Side-chain substitutions in a minibinder against a halobacterial UspA domain

The most distinctive residue at this site was a target arginine just past the end of a strand, offering both backbone hydrogen bonds and a long, charged side chain. The target was a UspA domain-containing protein from Halobacteria, and the design was a 63-residue minibinder. All structures and binding outcomes here were predictions, with no experiment behind them.

Target sequence: MTTHVLVPYDGSSAARAALEYACDRFSDDELTLLYVMEPMADYSRHRSFPGYRTEDQHSNERDKGEHVLESALETVPDDVSATTALAAGEPGDAIVRYADENAPSHVVIGSHGRDSVARYLLGSVAETVVRRSVVPVTVVRPTE

Starting binder: GMRVVEDEPDYAIFRFPGRTFAEVDKNDPRIFTVWNGDSPSEPPIRAINITSASVKEMLDYLQ

Modelled complex:
Amino acid sequence: MTTHVLVPYDGSSAARAALEYACDRFSDDELTLLYVMEPMADYSRHRSFPGYRTEDQHSNERDKGEHVLESALETVPDDVSATTALAAGEPGDAIVRYADENAPSHVVIGSHGRDSVARYLLGSVAETVVRRSVVPVTVVRPTE
Amino acid sequence: GMRVVEDEPDYAIFRFPGRTFAEVDKNDPRIFTVWNGDSPSEPPIRAINITSASVKEMLDYLQ
Repeated sequence: MTTHVLVPYDGSSAARAALEYACDRFSDDELTLLYVMEPMADYSRHRSFPGYRTEDQHSNERDKGEHVLESALETVPDDVSATTALAAGEPGDAIVRYADENAPSHVVIGSHGRDSVARYLLGSVAETVVRRSVVPVTVVRPTE
Repeated sequence: GMRVVEDEPDYAIFRFPGRTFAEVDKNDPRIFTVWNGDSPSEPPIRAINITSASVKEMLDYLQ
């Protein structure tokens, strides 16, 4: 019976710190590194009409996500079990939905994402996940 | 607001409205864990309710 720890990962310095912490603290568990393919909401607003296909919105994000997750796996120690997953949508919502569907026992998340403003102690994605999670959440702020 | 529930040499535990708790590692305050309910090892009673303001209160107390 493998314990499952969810590690949202977007390549940011906070996400890298969170993954490092998870590998150390939850080394006996299975980690799932989750990348969220964000919608092109601003771009899609100008193109919201019949015939617009959502797979076109995700092709670039899928490539980015696969690359980001591949790089992340290279940092995971050999004795730590890790898999990857992609989800789509608003990052906070997608992370909460993934957790609801896959029932991790714990979430480890960086305090800020790749687009966060540094003056806040908790970025909007992390705040959403913390506020809506039904499992314990560990938040990791980056060094420096 | 925030209440201090435990204040130990290595960690502190804070309580926030809605039976929400946060534990901060005093040796590495970059890291905190939040949960809802009586224990982090038990199913939560309701969703966790912590914001950036909550984080600031905890860090200010520890300084």

The binder's fourth strand paired with a target strand, Phe32 and Val34 making backbone hydrogen bonds to target Val139 and Val137. Just before it, binder Pro29 and Arg30 held that arginine, Arg141. Binder Ile48 and Ile50 rested on target Val130, while the binder's helix met target Leu121 and Leu122. A script chose the substitutions, applying each step to the running best.

Step 1. From what the model said, p.Val34Tyr/p.Pro44Asp/p.Val55Lys likely diminished binding severely. Binder Val34 had packed against target Val130, Pro44 against target Val134, and Val55 against target Leu121 and Leu122. The variant could not be placed reliably. Bulk and charge probably suited these greasy surfaces poorly, though no single substitution could be blamed.

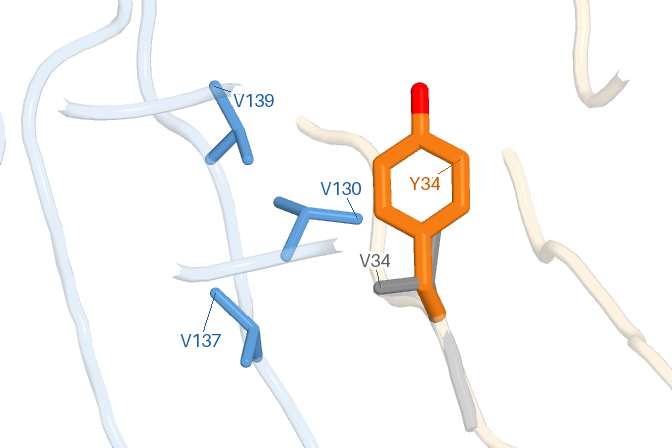
The p.Val34Tyr site with target Val130, Val137 and Val139, showing the old side chain in gray, the new in orange and target residues in blue. Throughout, dashed lines are the polar contacts of just the one model drawn; some don't hold up in repeat predictions, and the text doesn't count them.

Step 2. When p.Ile31Trp/p.Phe32Leu/p.Ile48Val went into the binder, predicted affinity fell sharply. On the pairing strand, Ile31 had lain against target Tyr21 and Val140, and Phe32 against target Val139. No dependable complex emerged. Tryptophan may have crowded the strand, while valine shortened the loop's reach toward target Val130.

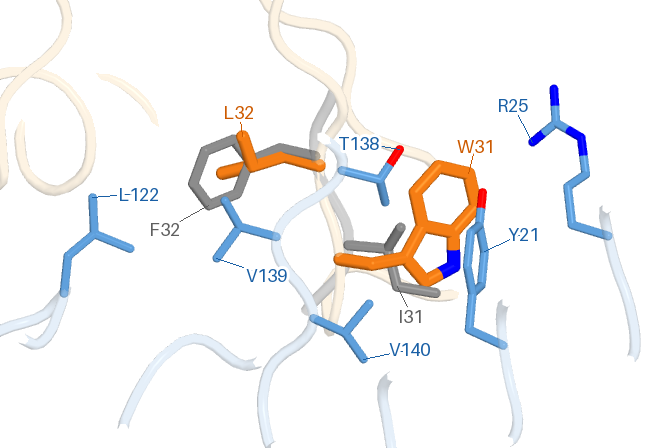
The p.Ile31Trp/p.Phe32Leu pair with target Tyr21, Val139 and Val140.

Step 3. With p.Ile45Pro/p.Ala47Arg/p.Met58Pro, modelled binding weakened. Of these binder residues, only Ala47 had even grazed the target, at Arg131, and the variant's placement was uncertain. Lost contacts explained little; proline may have disturbed the helix at 58, or the new arginine may have repelled the target's.

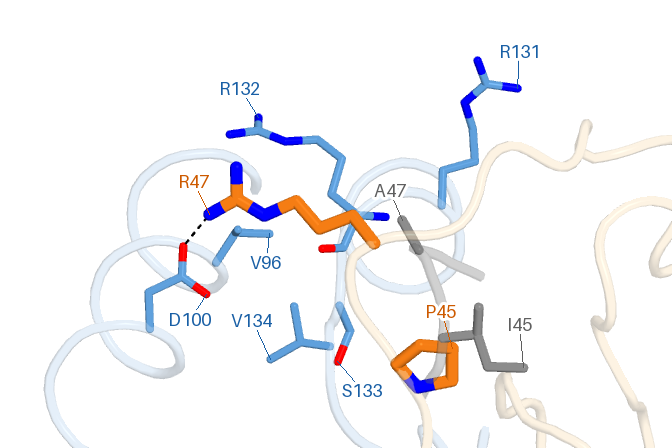
The p.Ile45Pro/p.Ala47Arg pair with target Arg131, Arg132 and Val134.

Step 4. Computed binding strength for p.Thr33Ser/p.Ala47Ile/p.Ile50Thr seemed far lower than for the running best. Binder Thr33 had hydrogen-bonded to and leaned on target Thr138, and Ile50 had covered target Val130. Both replacements shed nonpolar surface, a plausible cost, but no trustworthy pose showed their effect or that of the bulkier residue 47.

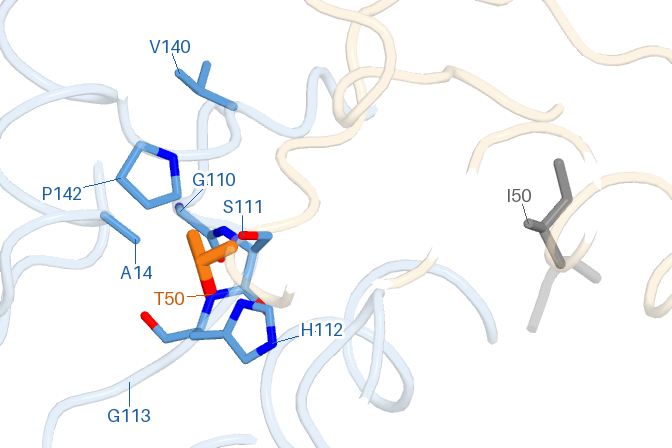
The p.Ile50Thr site, with the variant laid onto the earlier pose, beside target His112, Val140 and Pro142.

Step 5. Introducing p.Arg30Pro/p.Ile48Ala/p.Val55Ser greatly lowered expected affinity. Binder Arg30 had shared a backbone hydrogen bond with target Arg141, and proline has no amide hydrogen to donate. The other substitutions trimmed side chains that had met target Val130, Leu121 and Leu122. Any of these could explain why no convincing arrangement was found.

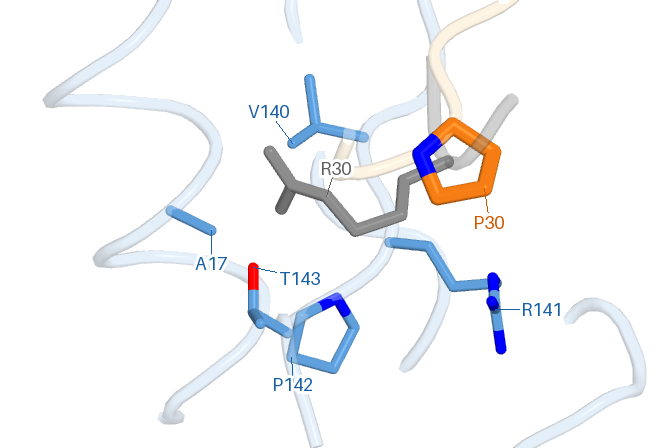
The p.Arg30Pro site with target Arg141, Pro142 and Thr143.

Step 6. In the p.Val34Met/p.Val55Ile/p.Lys56Val variant, the predicted bond with the target was weaker than in the running best. Both original valines had sat on hydrophobic target residues, while Lys56 only brushed target Leu121. The new geometry was unresolved, but the result hinted that the valine sites had little spare room.

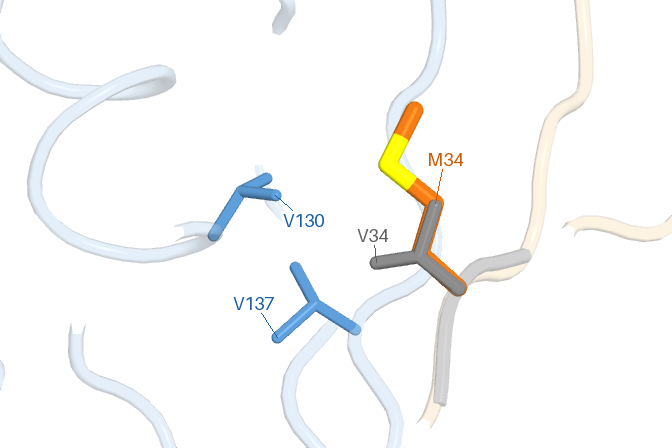
The p.Val34Met site with target Val130 and Val137.

Step 7. According to the model, p.Ile31Phe likely diminished binding. Isoleucine had fitted against target Tyr21 and Val140, and this substitution alone left the binder without a reliable pose. Since both side chains are hydrophobic, size or shape was the probable trouble, consistent with the tryptophan in step 2.

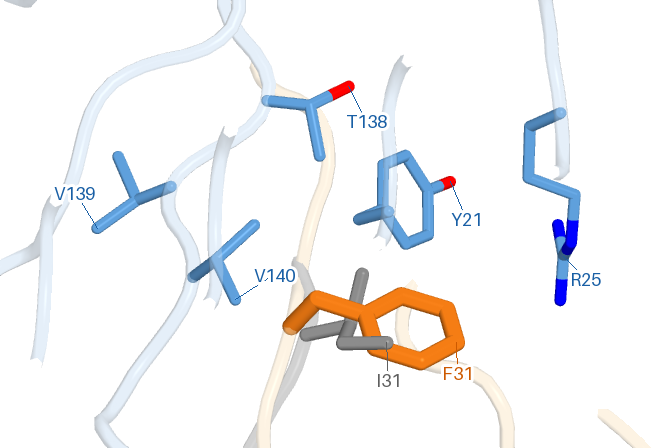
The p.Ile31Phe site with target Tyr21, Arg25 and Val140.

Step 8. When the binder received p.Arg30Lys/p.Val34Ile/p.Asn49Ile, computed affinity fell. Binder Arg30 had hydrogen-bonded through its side chain to the backbone of target Arg141, which lysine might not reproduce. Isoleucine added bulk at 34, facing target Val130, and removed polarity at 49, near target Arg131. The complex was too uncertain to separate these effects.

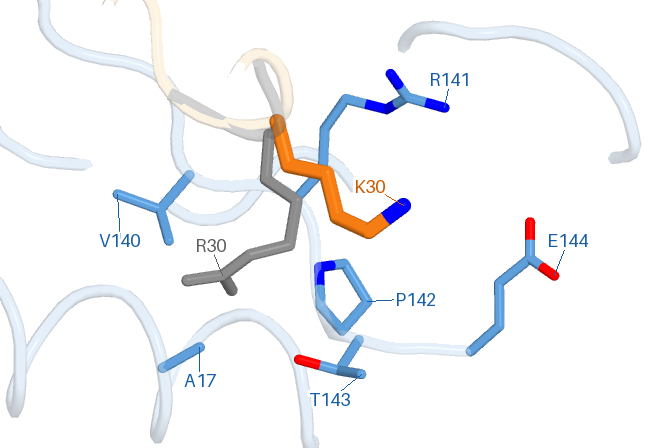
The p.Arg30Lys site with target Arg141, Thr143 and Glu144.

Step 9. With p.Arg30Asp/p.Ile31Val/p.Ala47Gly, predicted binding held about steady. Binder Asp30 kept the backbone pairing and formed salt bridges with target Arg119 and Arg141. Val31 still reached target Tyr21 and Val140, Gly47 made no lasting contact, and binder Val55 and Lys56 picked up target Tyr120. The added contacts brought no net gain, so the starting design remained the running best.

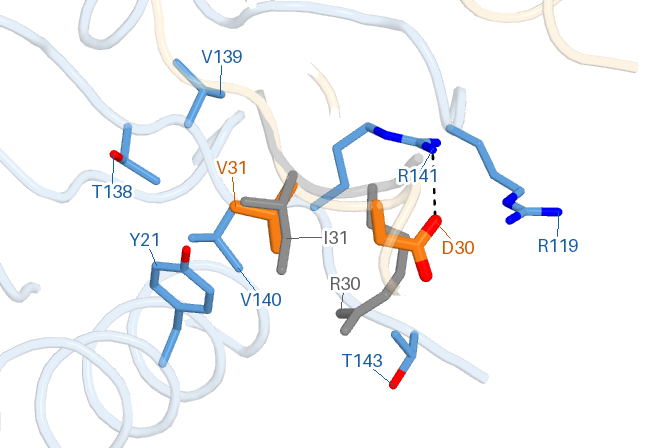
The p.Arg30Asp/p.Ile31Val pair with target Tyr21, Arg119 and Arg141.

Step 10. Modelled binding strength for p.Phe32Met/p.Ile48Glu/p.Ala53Glu seemed higher than for the running best. Binder Met32 preserved both the backbone bond and the packing with target Val139. Glu48 gave up target Val130, and helix position 53 stayed off the interface. Flexible methionine may have fitted better, or the acids may have complemented the site's arginines; the contacts did not decide it. All three were carried forward.

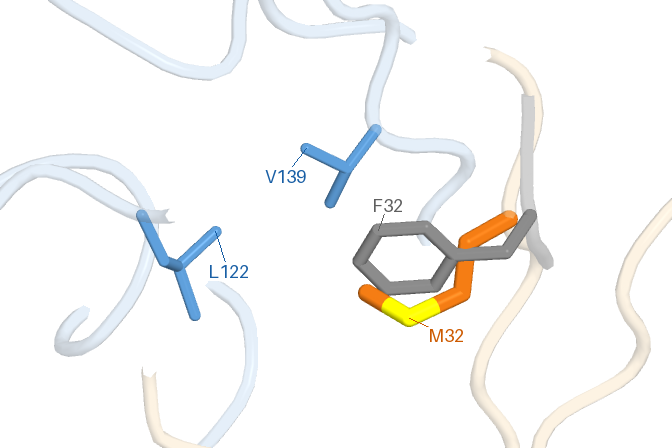
The p.Phe32Met site with target Leu122 and Val139.

Step 11. Introducing p.Asn49Ile/p.Ile50Val/p.Lys56Met lowered predicted affinity a great deal. Binder Ile49 found no steady partner, Val50 still met target Val130, and Met56 gained packing against target Leu121. These contacts did not account for the drop, though leaving a greasy loop residue unpartnered may have contributed.

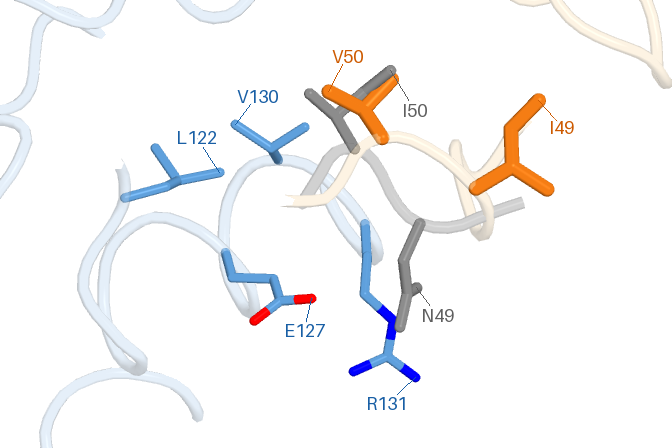
The p.Asn49Ile/p.Ile50Val pair with target Glu127, Val130 and Arg131.

Step 12. In the p.Asn49Pro variant, the computed bond with the target was stronger than in the running best. Asparagine had made no lasting contact, and proline only skimmed target Arg131. Unlike the isoleucine tried here earlier, proline locks a backbone angle, so it may have steadied the loop carrying binder Ile50. It was kept.

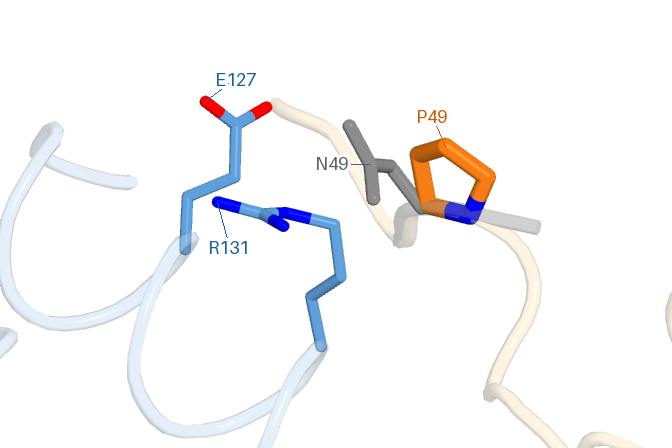
The p.Asn49Pro site with target Glu127 and Arg131.

Step 13. By the model's account, p.Arg30Glu/p.Ile31Val/p.Leu59Asp likely cut binding sharply. Binder Glu30 and Asp59 both formed salt bridges with target Arg141, and Val31 retained its position's packing. However, the helix shifted its contacts toward target Tyr120: Ser52 lost its hydrogen bond to target Leu122, and Val55 left target Leu121. Binder Trp35 also left target Pro136. The new charge pairs, and a hydrogen bond from binder Asn36 to target Val130, apparently could not compensate.

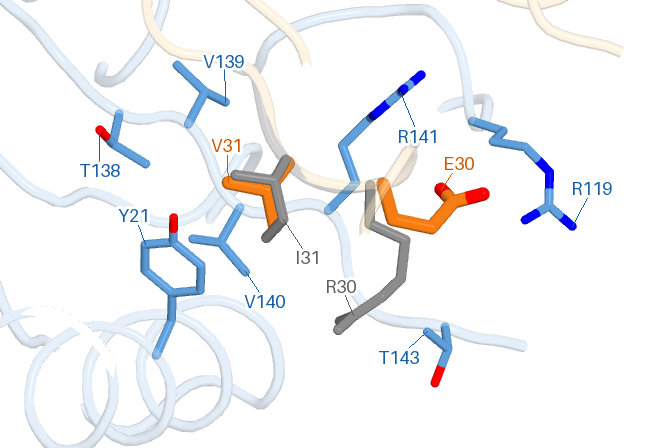
The p.Arg30Glu/p.Ile31Val pair with target Tyr21, Val140 and Arg141.

Step 14. When p.Pro29Gln/p.Thr33Ser/p.Ser52Leu went in, expected affinity fell. The binder docked differently: residue 29 left target Arg141, residue 33 traded target Thr138 for Tyr120, and Leu52 paired its backbone with target Val137. Leucine lacks the hydroxyl with which Ser52 had bonded to the backbone of target Leu121 and Leu122, one possible cause of the rearrangement.

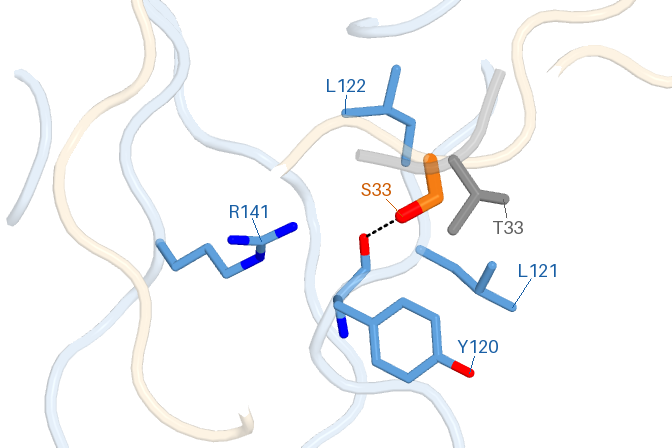
The p.Thr33Ser site, with the old binder laid onto the new pose, beside target Tyr120, Leu121 and Leu122.

Step 15. With p.Ser41Asp, modelled binding weakened. This binder loop position had no steady contact with the target before or afterward, so the interface offered no explanation.

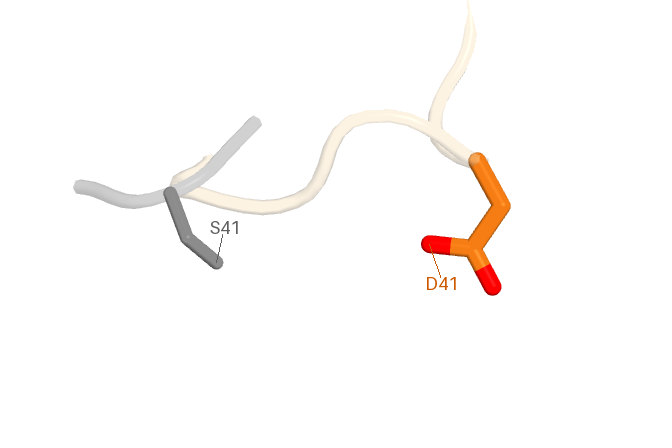
The p.Ser41Asp site, with the old binder laid onto the new pose and no target residue close enough to draw.

Step 16. Predicted binding strength for p.Gly37Glu/p.Pro44Asp/p.Arg46Asn seemed higher than for the running best. None of these binder loop positions held the target in either design. A more negative charge or altered loop shape might have helped, although step 15 showed that adding an acid was not sufficient. All three were kept.

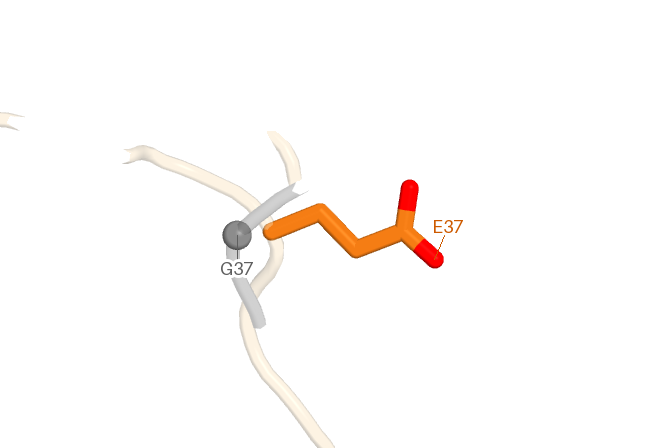
The p.Gly37Glu site, with no target residue close enough to draw.

The overall best combined steps 10, 12 and 16 as p.Phe32Met/p.Gly37Glu/p.Pro44Asp/p.Arg46Asn/p.Ile48Glu/p.Asn49Pro/p.Ala53Glu. It was predicted to bind far better than the start, with a confidently modelled interface.

Final binder: GMRVVEDEPDYAIFRFPGRTFAEVDKNDPRIMTVWNEDSPSEPDINAEPITSESVKEMLDYLQ

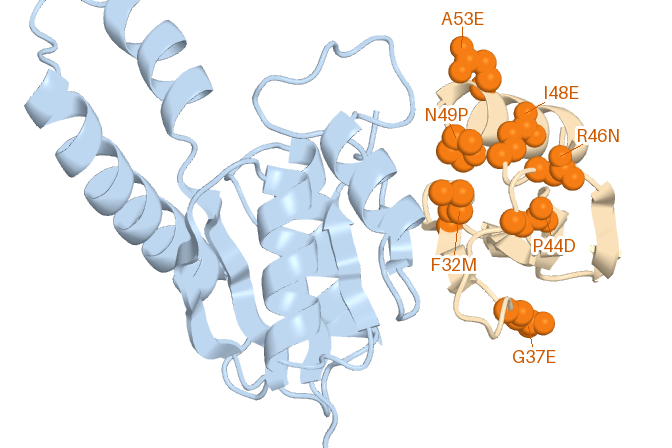
The whole final complex, with the target pale blue, the binder pale orange and side chains that differ from the start as orange spheres.

The predictions favored a binder that paired its backbone at 30, 32 and 34 with target Arg141, Val139 and Val137. Along that stretch, they favored a modest aliphatic residue at 31 against target Tyr21 and Val140, methionine at 32, threonine at 33 for target Thr138, valine at 34 for target Val130, and tryptophan at 35 on target Pro136. Position 30 kept arginine, though aspartate was tolerated in one combination. Elsewhere, binder Ile50 covered target Val130, while the Ser52 hydroxyl and compact Val55 held target Leu121 and Leu122. Most of these preferences rested on grouped substitutions or retained contacts.

The predictions also favored proline at binder 49 and, as groups, substitutions that made the periphery more acidic. They disfavored aromatics at 31 and aspartate at 41, and, less certainly, larger residues at 34, smaller ones at 50, polar ones at 55, and salt bridges gained at the expense of the helix's existing contacts.